Designing a minibinder against a FlgN family protein

The target is a FlgN family protein from Desulfobacterales.

Target sequence: MIEHELVTRFDRLKSTYEALYACLKEERRYLPQAKVEKLQVVVQKIEHTVSKINQERTDLLSVLSKFTGKASPSLHIDSLLRFISPMYHHHFQTTYEDVDRLTNEVKRYAKENRFLIEDSLNFIEETIHKVMGAKEKNTTYDKEMKLRRLKHNNLLLSKEV

Starting binder: SDFGSTDKDIFEGILNLIPNNPRNRGMPDFVLEDVKEDDSDEEKLKKVIIKLFIFKDFLKKRL

Here is the predicted structure of the unmutated complex.
Amino acid sequence: MIEHELVTRFDRLKSTYEALYACLKEERRYLPQAKVEKLQVVVQKIEHTVSKINQERTDLLSVLSKFTGKASPSLHIDSLLRFISPMYHHHFQTTYEDVDRLTNEVKRYAKENRFLIEDSLNFIEETIHKVMGAKEKNTTYDKEMKLRRLKHNNLLLSKEV
Amino acid sequence: SDFGSTDKDIFEGILNLIPNNPRNRGMPDFVLEDVKEDDSDEEKLKKVIIKLFIFKDFLKKRL
């Protein structure tokens, strides 16, 4: 019973990490294109999938704690293989290694997406500064009209995110 | 430098990022989606700036 639980839960965890990795790839593709509507959907999927991974990891620890009677059970491969019949060792070890690999790939892609966001912000802020500096010398009215429109758009966008 | 010349150079620089051919554009589609070919240069610039502020706010929240 515990071996089926462990195998099933690690297979699920692998699939959830694969879904997160796919979402991070979509974010990376849409960021240079500034596809805000698609990015809002992808970011919501990322947040949901991260929450799901955290819950799946918590549930796994709970199952092991109940079975072993230990408050902090080990998740090391050697400790887990003791609960799994040899017939399933190859599959389980492969899945375990895939989860470890996916975790590292997800961390790398998330870091790269963060760098891309920071670079995009620098470009946008420089562009706005150049334009607003030139327009500020033209009229105060024009600056105030832009700020009013931006405040309205920010309120609507913030409520939907 | 001359304020008039500087303003024109900035407008020309941003307007040159509005491509006639999508394969050669420097600006993302979202930034340009409301820009029309028959818009004045001033209207094109206003539309671009509004979109850049929207994208900036999204990126700051994502970060």

Every structure and outcome here comes from computer prediction, and none has been measured.

1. Problem: What would you expect from I10→T + R62→L in the starting binder? Solution: Expect much weaker predicted binding. Originally, I10 in the binder's first helix rests against target K130, while R62 in its third helix forms a salt bridge with target E27 and lies against V43 and I117. Threonine offers less nonpolar surface, and leucine cannot pair with a glutamate. The variant has no reliable pose, and either mutation could be responsible. The starting design remains the parent, the best so far.

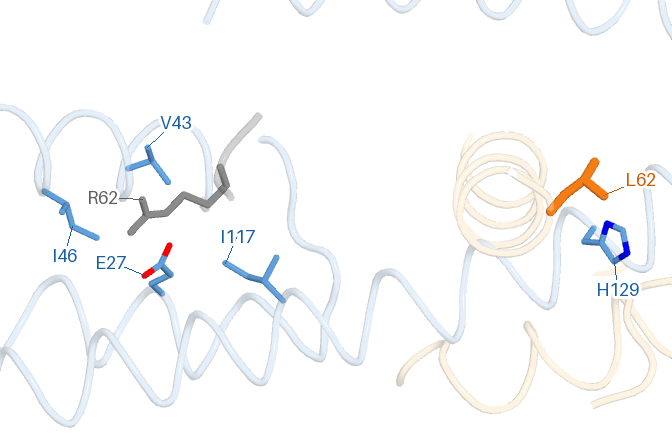
R62→L near target E27, V43 and I117, with the variant laid onto the parent's pose, the old side chain gray, the new one orange and target residues blue. In every panel, a dashed line is a polar contact in that particular model; the text goes by what most predictions agree on, which may be fewer bonds.

2. Problem: Does N24→Q + G26→K make the binder stick better? Solution: Yes, predicted binding improves. Neither loop residue N24 nor second-helix G26 has a steady target contact in the parent. The longer Q24 reaches target P32, while K26 finds no lasting partner. The pose shifts, bringing binder F3 onto target V131 and binder L17 onto F123 and T127, while binder D7 and P28 leave A134 and Q33. The new hydrophobic packing may explain the gain. Both mutations enter the parent.

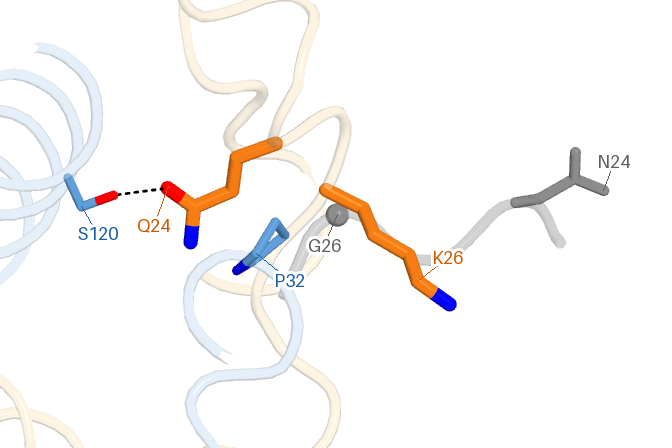
N24→Q + G26→K near target P32 and S120, with the old binder laid onto the new pose.

3. Problem: Does the F3→L + L59→T variant hold onto the target as well as the parent? Solution: No, it is predicted to hold far less well. F3, near the binder's N-terminus, covers target K130 and V131, and third-helix L59 nestles against target I117, S120 and L121. Both replacements are smaller, and threonine is also more polar and less suited to a helix. Lost packing plausibly explains why no convincing pose emerges. The parent stays.

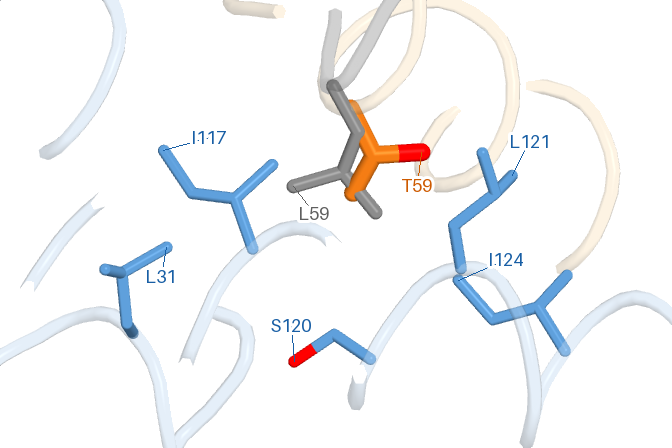
L59→T near target I117, S120 and L121.

4. Problem: What should we expect from P19→W + K46→M? Solution: Expect weaker binding in the model. First-helix P19 touches target F123, but the bulkier tryptophan makes no steady contact. Third-helix K46 pairs with target E144 and leans on M145, close to the like-charged R148; neutral methionine keeps none of this. Binder R25 gains a salt bridge to target D119, but binder F3 and I10 come off V131. The losses appear to outweigh the gain, and neither mutation is kept.

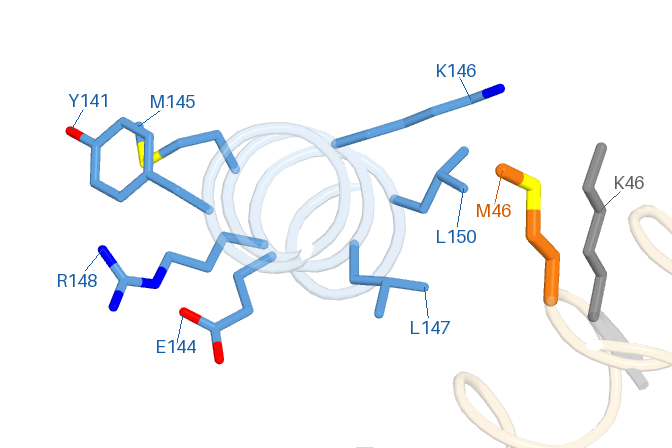
K46→M near target E144, M145 and R148.

5. Problem: Does F55→W + L59→Q tighten the grip? Solution: No, predicted binding becomes much worse. Third-helix F55 sits against target A34, V36 and I124, and tryptophan trades V36 for F123. Q59 still reaches target I117 and L121 but loses S120, placing a polar amide against greasy side chains. The pose shifts, and binder F3 and I10 leave target V131. A larger ring, a polar intruder or both may disturb the fit. The parent is unchanged.

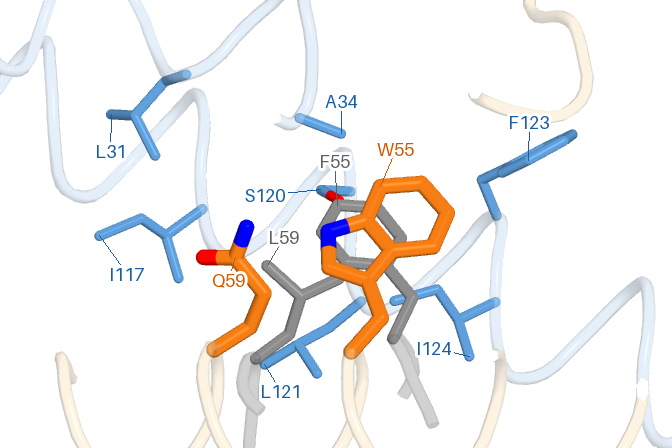
F55→W + L59→Q near target A34, I117, L121, F123 and I124.

6. Problem: Does the D7→Q + R62→K variant hold on as well as before? Solution: No, its modelled hold is far weaker. First-helix D7 only grazes target N138, and glutamine has no steady contact. K62 preserves arginine's salt bridge to target E27 and its packing on V43 and I117. These local contacts hardly explain the drop, though the pose shifts and binder F3 and I10 again lose target V131. Both mutations are discarded.

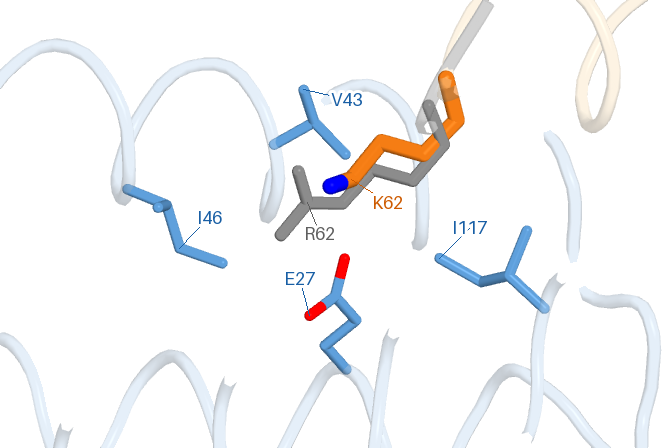
R62→K near target E27, V43 and I117.

7. Problem: What would you expect if L52→N + R62→Y were applied? Solution: Expect a large fall in predicted binding. Third-helix L52 lies on target I124, T127 and I128, a mostly nonpolar patch that probably suits asparagine poorly. Tyrosine at binder position 62 lacks the charge to pair with target E27. The model cannot place this variant with confidence, and the two effects cannot be separated. The parent stands.

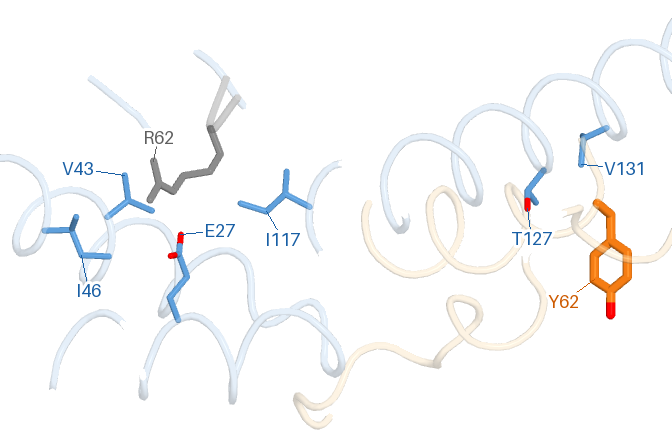
R62→Y near target E27, V43 and I117, with the variant laid onto the parent's pose.

8. Problem: Does D29→P + F53→I help the binder stick? Solution: No, computed binding is much worse. Second-helix D29 skims target Q33, whereas proline brushes P32, S158 and V161 in a different pose. Third-helix F53 spans target I128, M132 and R149, but isoleucine only just reaches I128. Losing the broad ring may cost packing, and proline may strain its helix. Neither goes forward.

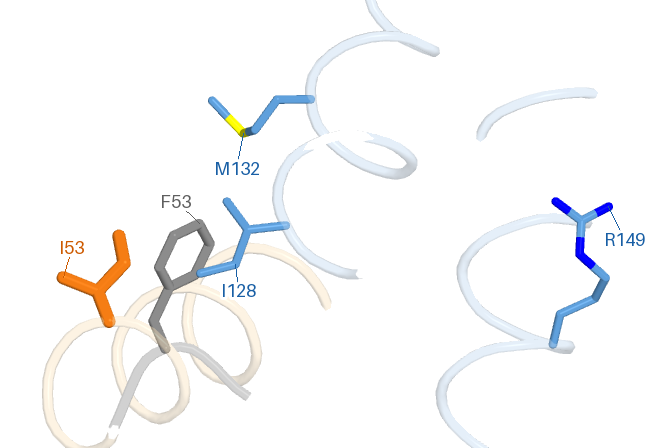
F53→I near target I128, M132 and R149.

9. Problem: Does the L63→M variant keep the parent's hold? Solution: Yes, it is predicted to hold about as well. L63, the binder's last residue, rests on target R114, I117 and E118. Methionine retains I117 and E118, while binder L52 slips off target I124. Another nonpolar side chain of similar size seems adequate here, but with no clear gain the parent keeps leucine.

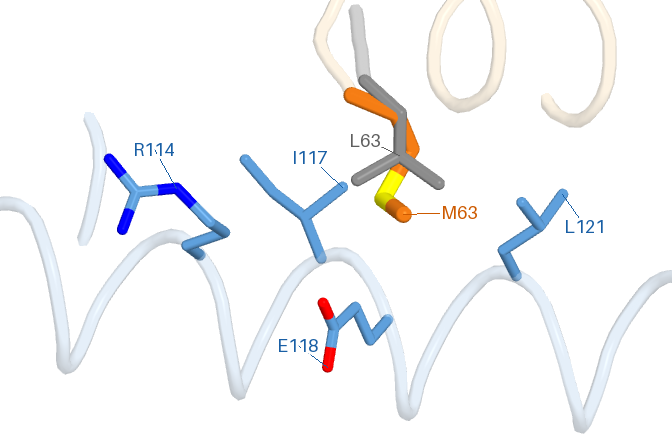
L63→M near target R114, I117 and E118.

10. Problem: What would you expect from L63→D? Solution: Expect far weaker predicted binding. Leucine's packing on target R114, I117 and E118 gives way to no dependable pose at all. Aspartate is short and negative, so it probably covers I117 poorly and repels E118. Together with the methionine result, this suggests a need for nonpolar bulk. Leucine stays.

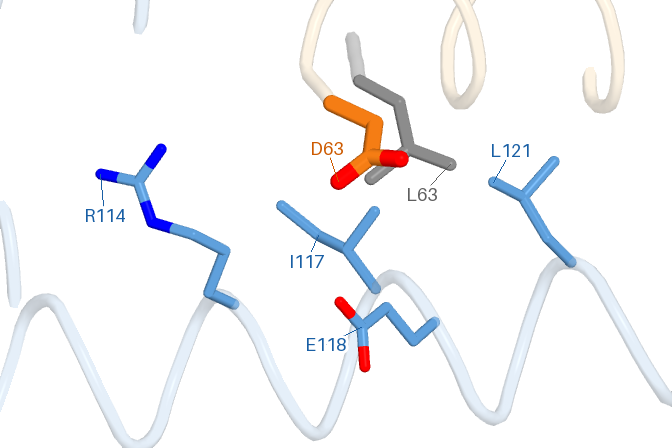
L63→D near target R114, I117 and E118.

11. Problem: Does F58→Y make the binder stick better? Solution: No, predicted binding stays roughly where it was. Third-helix F58 lies against target L39, Q40 and V43. Tyrosine keeps these and adds V36, while binder I49 picks up target K135. The shared aromatic ring probably does the work, with the hydroxyl adding little. The parent retains F58.

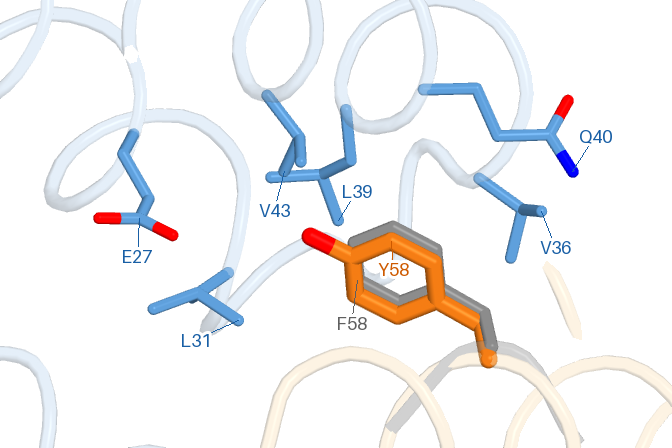
F58→Y near target V36, L39, Q40 and V43.

12. Problem: Does the D7→E variant hold on as well as the parent? Solution: No, it is predicted to hold less well. Glutamate keeps the charge but loses aspartate's faint touch on target N138. The pose shifts as it did in the D7→Q variant: binder R25 meets target D119 and F123, while binder F3 and I10 leave V131. Aspartate may help position the first helix, though its own contact explains little. D7 remains.

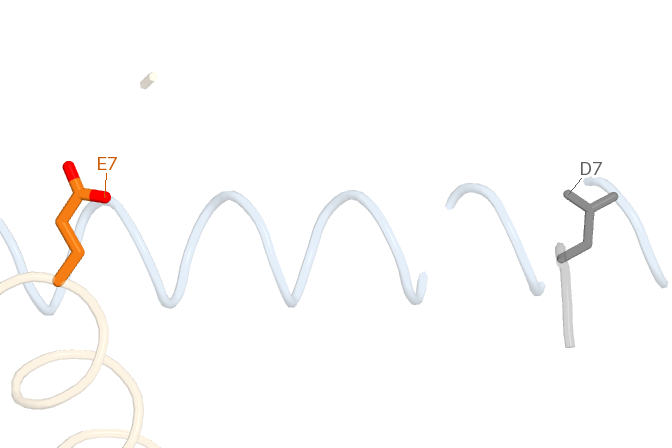
D7→E, with the old binder laid onto the new pose and no target residue close enough to draw.

13. Problem: What should we expect from K46→R? Solution: Expect stronger binding in the model. Lysine's salt bridge with target E144 and packing on M145 disappear, as does its closeness to the positive R148, and arginine makes no steady target contact. Escaping that repulsion cannot be the whole story, since the methionine variant escaped it too. The contacts leave the gain unexplained. R46 joins the parent.

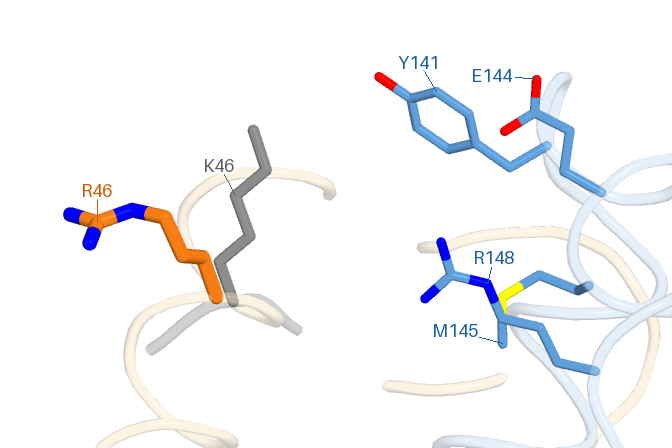
K46→R near target E144, M145 and R148.

14. Problem: Does P28→I + L32→E strengthen the binder's hold? Solution: Yes, predicted binding improves. Both sit in the binder's second helix. Isoleucine gives up proline's packing on target Q33 and A34, and position 32 has no steady contact before or after. Elsewhere, binder I18 and N21 settle onto target F123 as P19 leaves it, and binder R23 pairs with target D119 and is no longer near the like-charged target R28. The benefit seems indirect, perhaps from reseating the neighboring loop. Both mutations are carried forward.

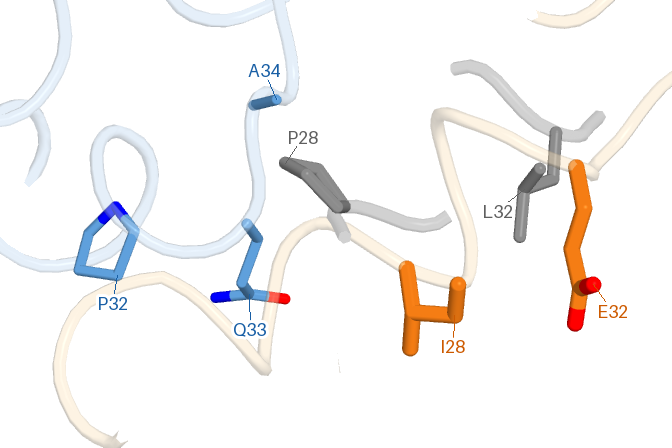
P28→I + L32→E near target P32, Q33 and A34.

15. Problem: Does the R46→D + I50→E variant still hold as well? Solution: No, its computed hold is much weaker. Neither third-helix position has a steady target contact in the parent. D46 gains a salt bridge to target K135, while E50 finds no partner. But the pose shifts, pulling binder I10 off target V131 and A134, and binder L17 off F123. The new charge pair apparently cannot offset the lost packing. The parent stays.

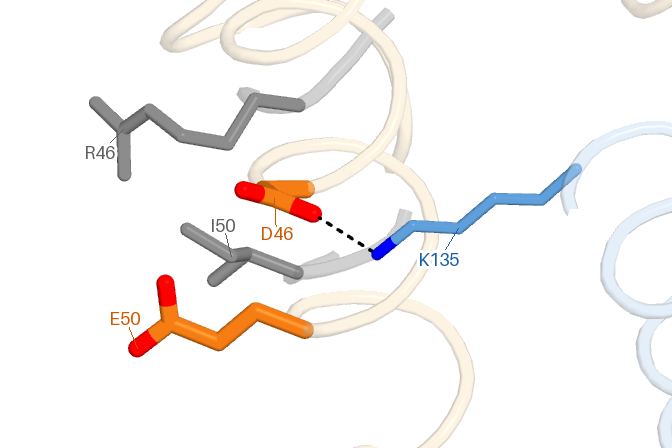
R46→D + I50→E near target K135.

16. Problem: What would you expect from Q24→K + F58→Y? Solution: Expect much weaker predicted binding. In this parent, Q24 hydrogen-bonds to target D119 and touches S120 and F123; lysine keeps only F123. Y58 hydrogen-bonds to target E27 and trades V36 and Q40 for L31. Binder M27 also loses its backbone hydrogen bond to target P32. Disruption around the loop is a plausible cause, but tyrosine was tolerated only in an earlier parent and may contribute. Neither is kept.

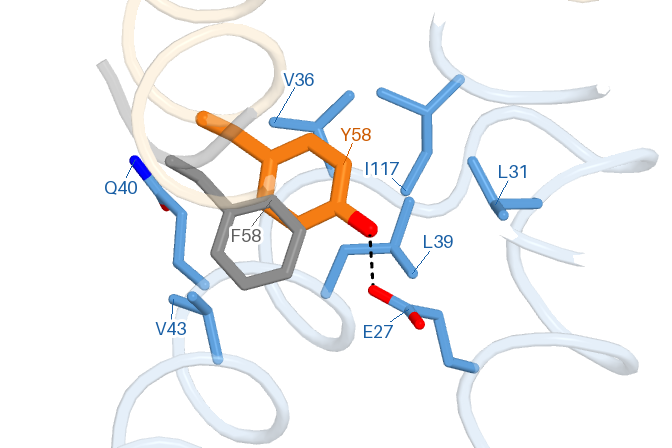
F58→Y near target E27, L31, L39 and V43.

17. Problem: Does S5→T + I18→H improve the binder's grip? Solution: No, modelled binding gets worse. In the binder's opening loop, S5 grazes target N138, and T5 gains a hydrogen bond to it involving the backbone. First-helix I18 packs against target F123, but the more polar histidine does not. Binder N21 also leaves F123, and binder Q24 loses D119 and S120. Loosening this cluster likely costs more than the new bond returns. The parent is retained.

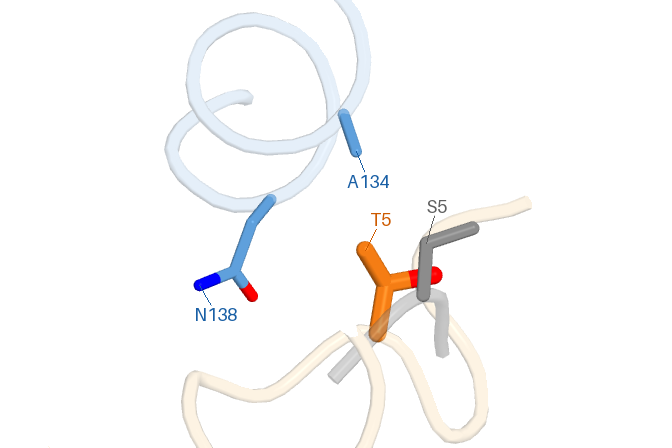
S5→T near target A134 and N138.

18. Problem: Does the L17→F + F58→Y variant hold on as well as before? Solution: No, it is predicted to hold less well. First-helix L17 touches target F123 and T127, while phenylalanine keeps only F123. Y58 again hydrogen-bonds to target E27 and swaps V36 and Q40 for L31. Binder I18 and N21 leave F123, and binder Q24 loses its bond to D119. The larger F17 may crowd its neighbors, though the pairing leaves that uncertain. Both are dropped.

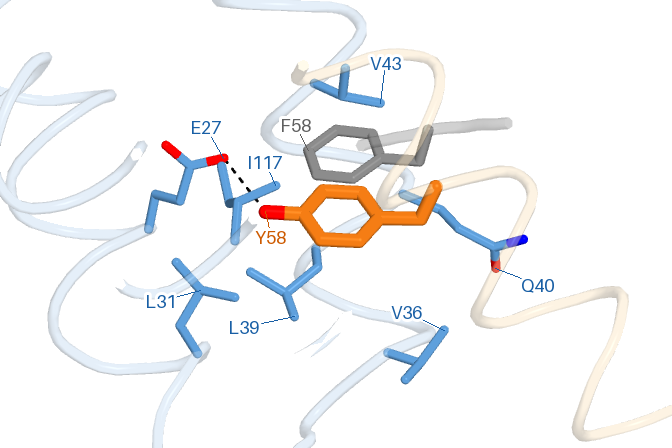
F58→Y near target E27, L31, L39 and V43.

The best design is variant 14, carrying N24→Q + G26→K + P28→I + L32→E + K46→R. It has a confidently modelled interface and is predicted to bind far better than the start.

Final binder: SDFGSTDKDIFEGILNLIPNNPRQRKMIDFVEEDVKEDDSDEEKLRKVIIKLFIFKDFLKKRL

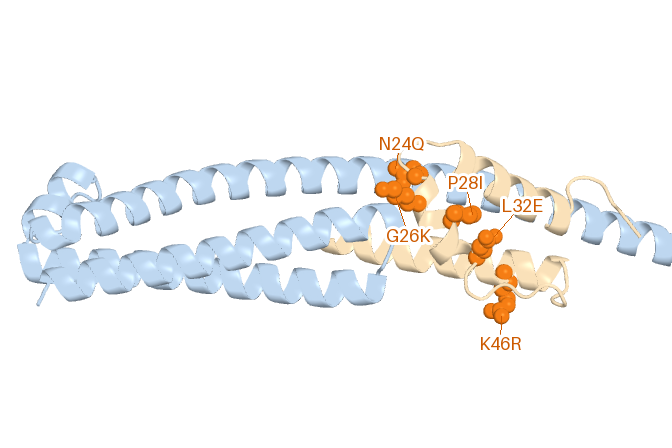
The whole final complex, with the target pale blue, the binder pale orange and side chains that differ from the start as orange spheres.

For this target, the predictions favor a broad nonpolar face on the binder's third helix. Binder L52 and F53 cover target I128, aromatic F55 and F58 meet the patch around target V36, and binder L59 lies on I117 and L121. Position 63 accepts leucine or methionine against target I117. At the edges, positive binder K60 and R62 pair with target E125 and E27.

They also favor nonpolar binder I10 and I14 on target V131, and L17 and I18 on F123. The binder's loop adds R23 and Q24 against target D119, and M27 bonds to the backbone of target P32. Aspartate is preferred to glutamate at binder position 7, where it finally pairs with target K135, and arginine to lysine at 46, for unclear reasons.

The predictions disfavor aspartate at 63 and, less certainly because the mutations came in pairs, smaller or polar residues at 52, 53 and 59 and larger ones at 17 and 55. They also argue against gaining a salt bridge or hydrogen bond at the expense of packing on target F123 and V131.